Biochemist: A methionine at the very start of the target chain sits right in the binding site. The target is a DUF3567 domain-containing protein from unclassified Betaproteobacteria, and the design is a 76-residue minibinder.

Target: MNVMYNSENYYVVEFLPGRRGIELVDKTMGRAGFLEGAVELKFRASMADLAAGEPSVESVDEFLGHYDALLTNSVAFH

Starting binder: SKILELMIKIFLKGVKELGLKREKDIFDAGDIAFEEVVKELGRTEDELFSDKRKFLYVVLKVIDELSIDKGFKLNV

Folding the sequences together gives this model.
Amino acid sequence: MNVMYNSENYYVVEFLPGRRGIELVDKTMGRAGFLEGAVELKFRASMADLAAGEPSVESVDEFLGHYDALLTNSVAFH
Amino acid sequence: SKILELMIKIFLKGVKELGLKREKDIFDAGDIAFEEVVKELGRTEDELFSDKRKFLYVVLKVIDELSIDKGFKLNV
């Protein structure tokens, strides 16, 4: 597992070997989603574009918010 | 699931015994715990992938509670 992004509000974790999928976690809402296939590829391209520019917590978190509808799992810790 | 419980048991023991505080070290302990369970059960990583995703949420909770790494990180 490799952490692509960690902020106060989000985790982005990739599973290895490459393109096995991405877990996107919204820490604030306690929700997570698994991005795979075409969605994963588009997400990776968008993240690379952000990283090539001038990324900030604000700009990255705003982008990740566009994926909120895909975060269908509750993240429960006993 | 007993598989998930075994992953968690190995992981938490490693974190506690080694006093891990760095995000990377805690993730590495998670990878080691998963690999040990894969070997112990004689299964493939694909067969246990659903358990690995649930286990990730436990690893992330531990990182959020224990890690001293607080800076902005973007690694694409």

How do they meet?

Structural biologist: The binder's second and third helices lie across the target's strands and that methionine, Met1, while its tail runs beside target Met4 and Tyr5. Nothing here is measured; the structures and all changes in binding are computed predictions. Each step is compared with the parent sequence, the best design up to that point.

Biochemist: Is Lys73→Gly + Val76→Met worth making in the binder?

Structural biologist: Not for binding; little change is expected, so the parent sequence stays. In the tail, Gly73 gains a backbone hydrogen bond with target Asn6, and Met76 trades target Ala51 for Ala48. Binder Phe72 shifts away from target Tyr5, Pro55 and Ser56, so gains and losses may cancel.

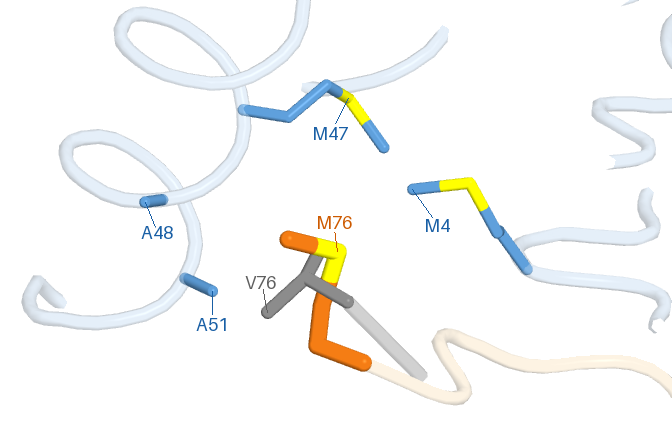
Val76→Met beside target Met4, Met47, Ala48 and Ala51, with the old side chain gray, the new one orange and target residues blue. Only one of the repeated predictions is pictured each time, with dashes for its possible hydrogen bonds; the text goes by what most predictions agree on, which may be fewer bonds.

Biochemist: Could Tyr57→Phe + Leu60→Ile boost binding?

Structural biologist: Yes, a gain is predicted, and both enter the parent sequence. On the third helix, Phe57 gives up the hydrogen bond to target Glu23, still touches Glu23, Ala32 and Val75, and adds Val25. Ile60 keeps target Tyr11 and exchanges Val13 for Val25 and Phe77. This largely nonpolar patch may value close packing over a hydroxyl, though neither mutation can be credited alone.

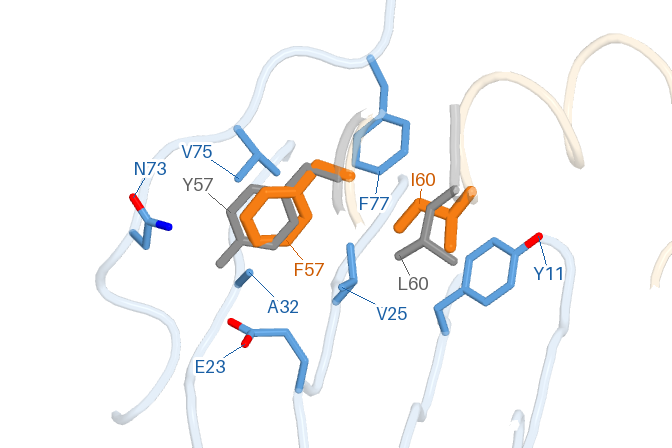
Tyr57→Phe + Leu60→Ile among target Tyr11, Glu23, Val25, Ala32, Val75 and Phe77.

Biochemist: Does Phe57→Trp + Lys73→Arg impair binding?

Structural biologist: Yes, predicted binding falls sharply. Trp57 reaches target Phe77 but leaves Glu23 and Ala32, and binder Ile60 loses target Val25 and Phe77. Arg73, like the lysine, only grazes the target. The larger ring may crowd its neighbor out of the patch.

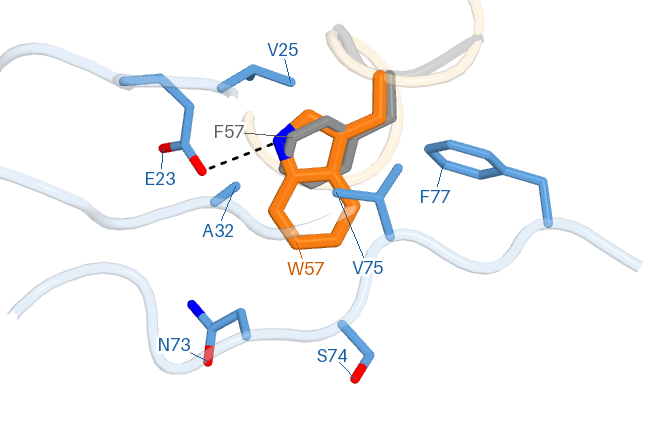
Phe57→Trp with target Glu23, Val25, Ala32, Val75 and Phe77.

Biochemist: I'm thinking about Phe72→Ile + Val76→Asp. Worth it?

Structural biologist: Probably not; binding is predicted to fall steeply. Phe72 lies against target Tyr5, Pro55, Ser56, Val57 and Val60, of which isoleucine keeps only Val57. Asp76 gives up valine's fit against target Met47, Ala48 and Ala51, a surface probably ill suited to charge. Binder Asn75 also loses its backbone hydrogen bond with target Met4.

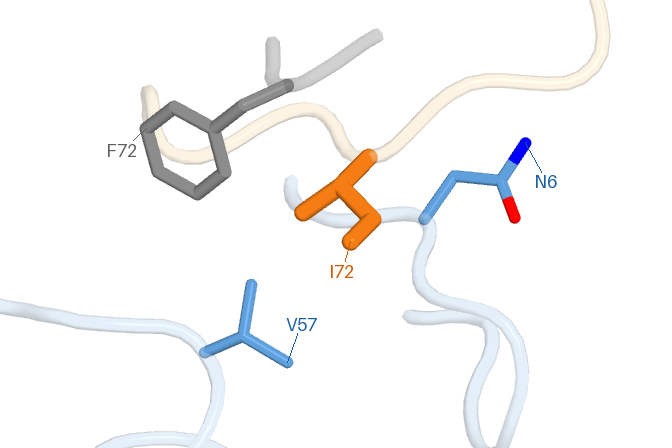
Phe72→Ile near target Asn6 and Val57, with the old binder laid onto the new pose.

Biochemist: Could Asn75→Asp raise affinity?

Structural biologist: No, predicted binding stays about level, and asparagine is retained. Aspartate loses a hydrogen bond to the backbone of target Val3 and the packing against Met4, but keeps the backbone pairing with Met4. That pairing may matter more than the side chain's contacts.

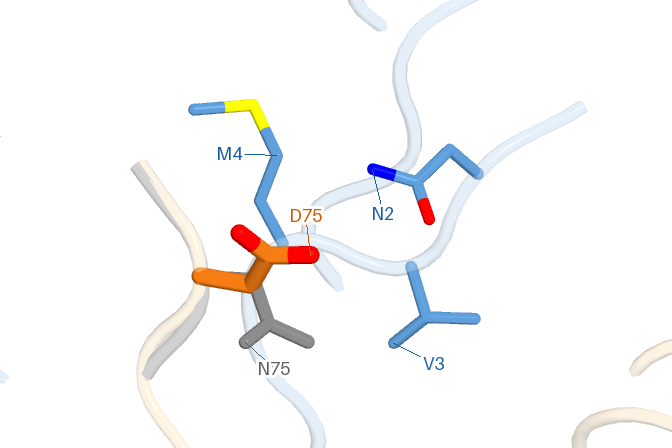
Asn75→Asp alongside target Asn2, Val3 and Met4.

Biochemist: Does Phe72→Ile + Asn75→Gln hurt binding?

Structural biologist: Yes, modelled binding is weaker. Ile72 reaches only target Tyr5 and Val57, Gln75 keeps just the backbone pairing with target Met4, and binder Asp64 loses a hydrogen bond to target Tyr11. Both steps with Ile72 suggest that this spot prefers a broad ring, though neither isolates it.

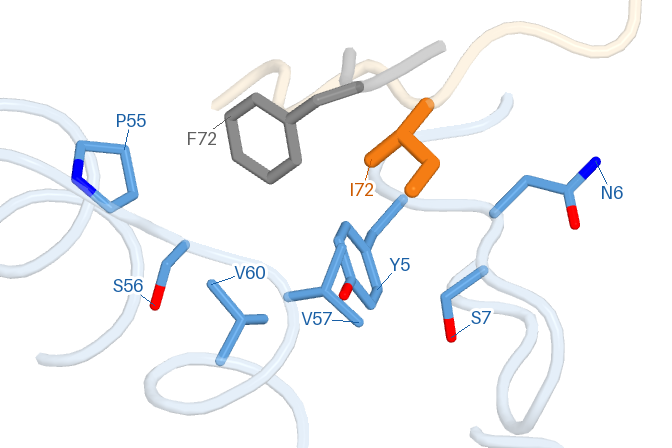
Phe72→Ile with target Tyr5, Pro55, Ser56, Val57 and Val60.

Biochemist: Would Phe27→Trp + Ile63→Phe be worthwhile?

Structural biologist: Probably not; binding is expected to drop. Trp27, on the second helix, touches target Met1, Val3 and Val13 as phenylalanine does, and Phe63 rests on target Tyr11, which isoleucine only brushes. But binder Glu23 loses its hydrogen bond to target Asn6, and binder Phe57 and Ile60 leave target Val25. The added bulk may shift the helices.

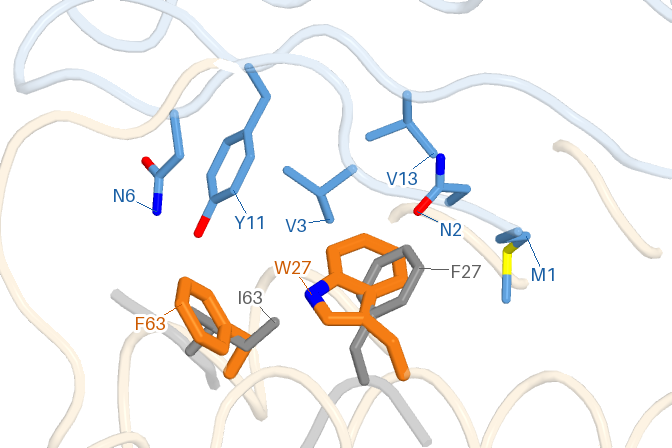
Phe27→Trp + Ile63→Phe near target Met1, Val3, Asn6, Tyr11 and Val13.

Biochemist: Could Gly14→Ala + Phe55→Leu strengthen binding?

Structural biologist: Yes, stronger binding is predicted, and both are carried forward. Neither position holds a lasting target contact before or after. Elsewhere, binder Glu23 gains a hydrogen bond to target Tyr11 as binder Asp64 loses one, but the contacts offer no clear explanation. Alanine favors helices more than glycine does, so a steadier first helix is one possibility.

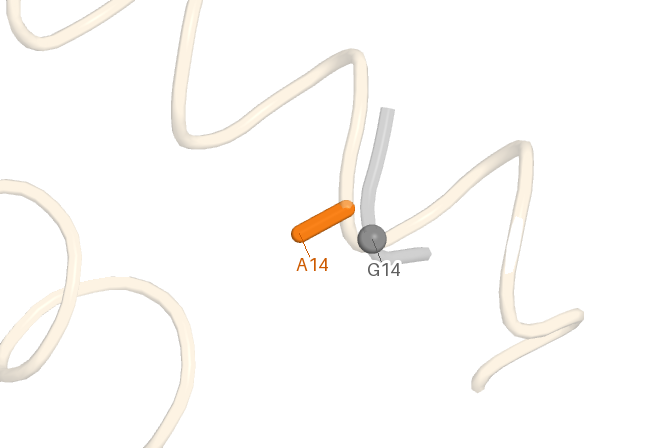
Gly14→Ala, with no target residue close enough to be drawn.

Biochemist: Does Asp46→Glu + Phe49→Tyr weaken binding?

Structural biologist: Yes, a loss is predicted. Early in the third helix, Glu46 preserves the salt bridge with target Arg20. Tyr49 stays against target Phe15 and Arg20 and adds a hydrogen bond to the arginine's backbone, but loses Phe34. That bond may not repay the lost aromatic contact.

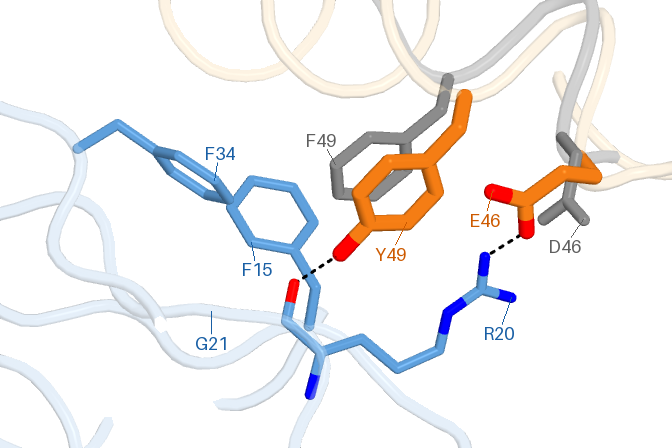
Asp46→Glu + Phe49→Tyr beside target Phe15, Arg20 and Phe34.

Biochemist: What about Glu23→Trp + Asn75→Trp in the binder? Worth it?

Structural biologist: Probably not; a large fall in binding is expected. Trp23, on the second helix, still touches target Val3 but lacks glutamate's hydrogen bonds to Asn6 and Tyr11. Trp75 touches target Met4 without the backbone pairing. Bulk seems a poor substitute for these bonds.

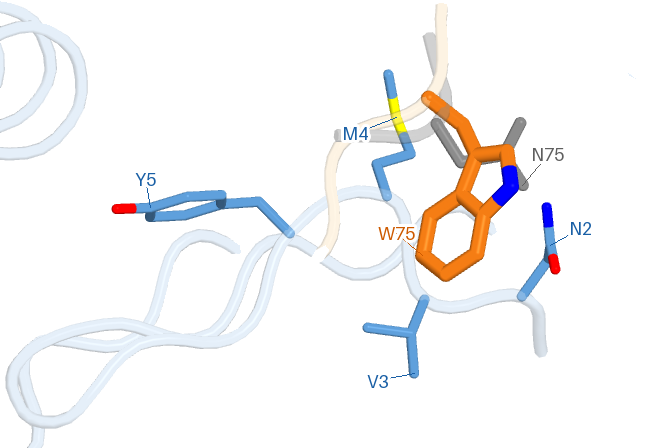
Asn75→Trp alongside target Asn2, Val3, Met4 and Tyr5.

Biochemist: Could Glu23→Lys + Asp46→Ala improve the binder's affinity?

Structural biologist: No, predicted affinity is much lower. Lys23 only skims target Val3 and loses the bonds to Asn6 and Tyr11, while Ala46 cannot pair with target Arg20. A salt bridge forms between binder Asp64 and target Lys27, apparently too little to compensate.

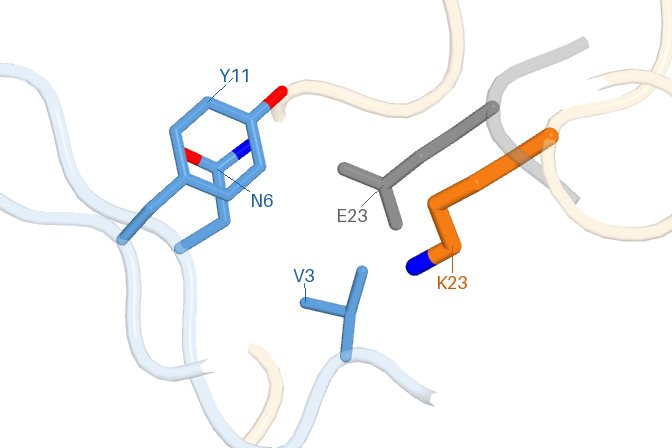
Binder Glu23→Lys near target Val3, Asn6 and Tyr11.

Biochemist: Does Ile63→Ala impair binding?

Structural biologist: No, it improves predicted binding and joins the parent sequence. Either side chain only brushes target Tyr11, but neighboring binder Asp64 now settles against target Lys27 in a salt bridge. A small, helix-friendly residue may let the third helix seat better, even though binder Phe27 loses target Met1.

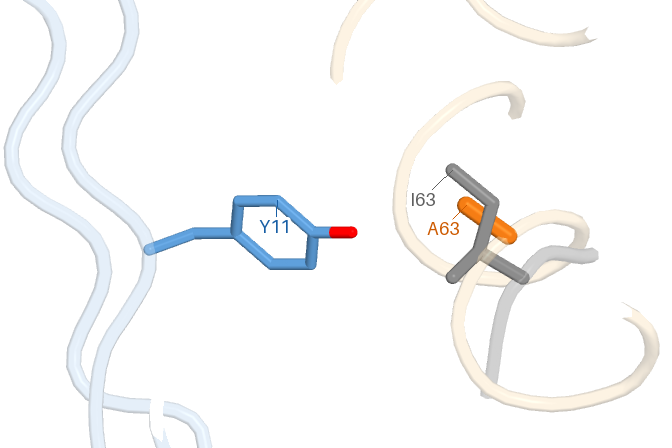
Ile63→Ala next to target Tyr11.

Biochemist: Is Asp31→Ala worth making?

Structural biologist: Probably not; computed binding drops sharply. From the second helix, Asp31 rests against target Met1 and hydrogen-bonds to its backbone, whereas alanine hardly reaches it. As the only mutation in this step, it points to an important polar anchor at the start of the target chain.

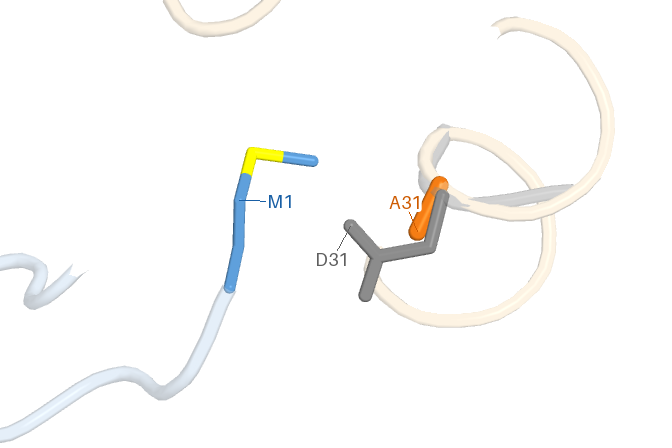
Asp31→Ala next to target Met1.

Biochemist: Could Asn75→Trp + Val76→Leu boost binding?

Structural biologist: No, reduced binding is predicted. Trp75 lies against target Tyr5 and gives up the hydrogen bonds to Val3 and Met4. Leu76 makes only glancing contacts, where valine fits against target Met47, Ala48 and Ala51. The bulkier tail probably sits less snugly.

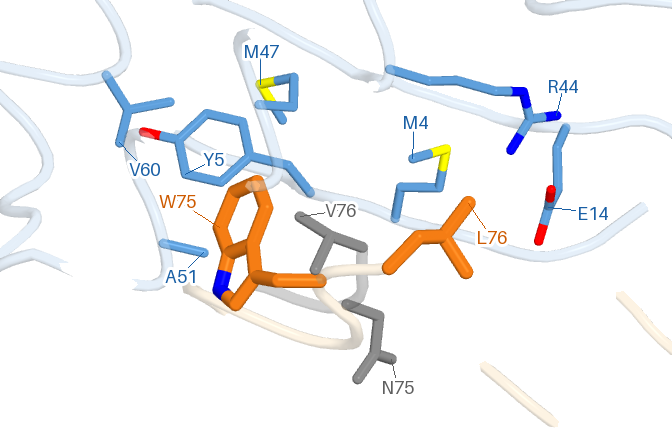
Asn75→Trp + Val76→Leu among target Met4, Tyr5, Met47 and Ala51.

Biochemist: Does Val59→Gly + Lys61→Ala cost any binding?

Structural biologist: Yes, modelled binding declines. Ala61 loses lysine's contact with target His78, and Gly59 loses valine's faint touch on target Met1. Glycine could also loosen the third helix, and the effects cannot be separated here.

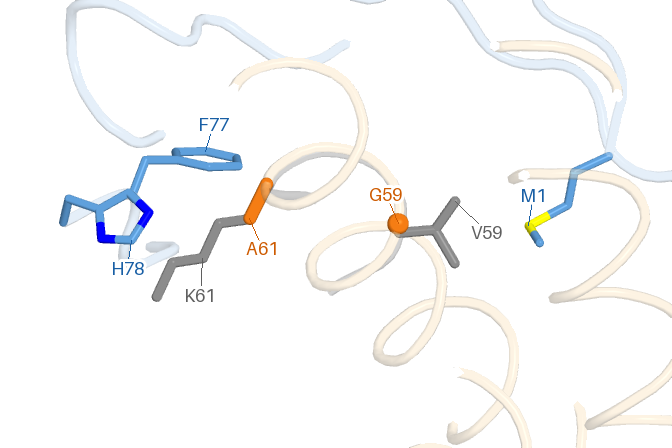
Val59→Gly + Lys61→Ala with target Met1, Phe77 and His78.

Biochemist: Would Phe27→Asn + Phe57→Leu pay off?

Structural biologist: Probably not; binding is predicted to be far weaker. Asn27 touches target Met1 instead of Val3, Tyr11 and Val13. Leu57 keeps target Glu23 and Val75 but loses Val25 and Ala32. The smaller side chains probably cover the nonpolar face of the strands less well.

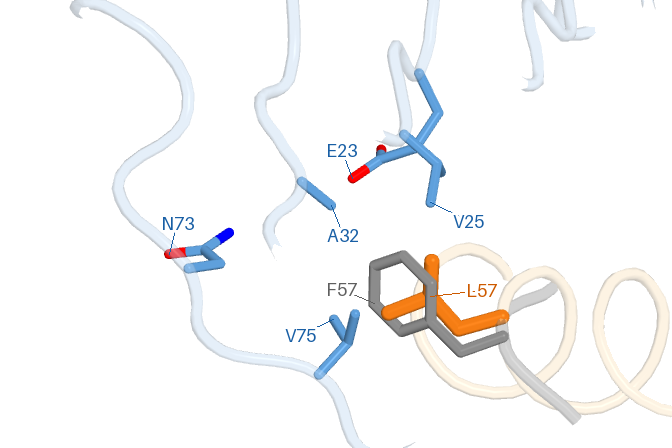
Phe57→Leu with target Glu23, Val25, Ala32 and Val75.

Biochemist: Could Leu74→Glu + Val76→Phe tighten binding?

Structural biologist: No, binding is expected to weaken. Glu74 loses leucine's contacts with target Tyr5, Ala51 and Pro55. Phe76 adds target Met4 and Tyr5 while leaving Ala48, and binder Asn75 loses its backbone pairing. The extra ring seems not to offset those losses.

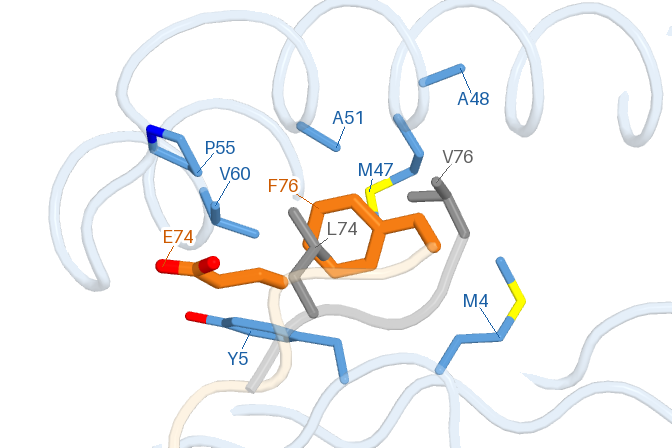
Leu74→Glu + Val76→Phe among target Met4, Tyr5, Met47, Ala48, Ala51 and Pro55.

Biochemist: Which design ranks highest overall?

Structural biologist: The one carrying Gly14→Ala + Phe55→Leu + Tyr57→Phe + Leu60→Ile + Ile63→Ala. It is predicted to bind far better than the start, with a confidently modelled interface.

Its sequence: SKILELMIKIFLKAVKELGLKREKDIFDAGDIAFEEVVKELGRTEDELFSDKRKLLFVVIKVADELSIDKGFKLNV

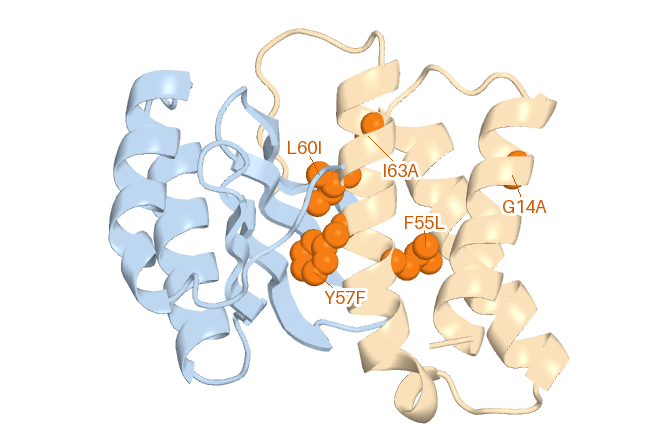
The whole final complex, with the target pale blue, the binder pale orange and side chains that differ from the start as orange spheres.

Biochemist: So what does this target want from a binder?

Structural biologist: The predictions favor well-sized nonpolar side chains over the target's strands: binder Phe27, Phe49, Phe57 and Ile60. Around them they favor acidic groups, with binder Asp31 at target Met1, binder Glu23 at target Asn6 and Tyr11, and binder Asp46 and Asp64 at target Arg20 and Lys27. In the tail, they favor aromatic Phe72, nonpolar Leu74 and Val76, and a residue at 75 that keeps the backbone pairing with target Met4. Binder position 63 does best small.

They disfavor tryptophan at binder positions 23, 27, 57 and 75, acids at 74 and 76, shrinking the interface phenylalanines and removing the acidic anchors. Most of that rests on paired mutations; the most direct predictions favor keeping Asp31 and placing alanine at 63.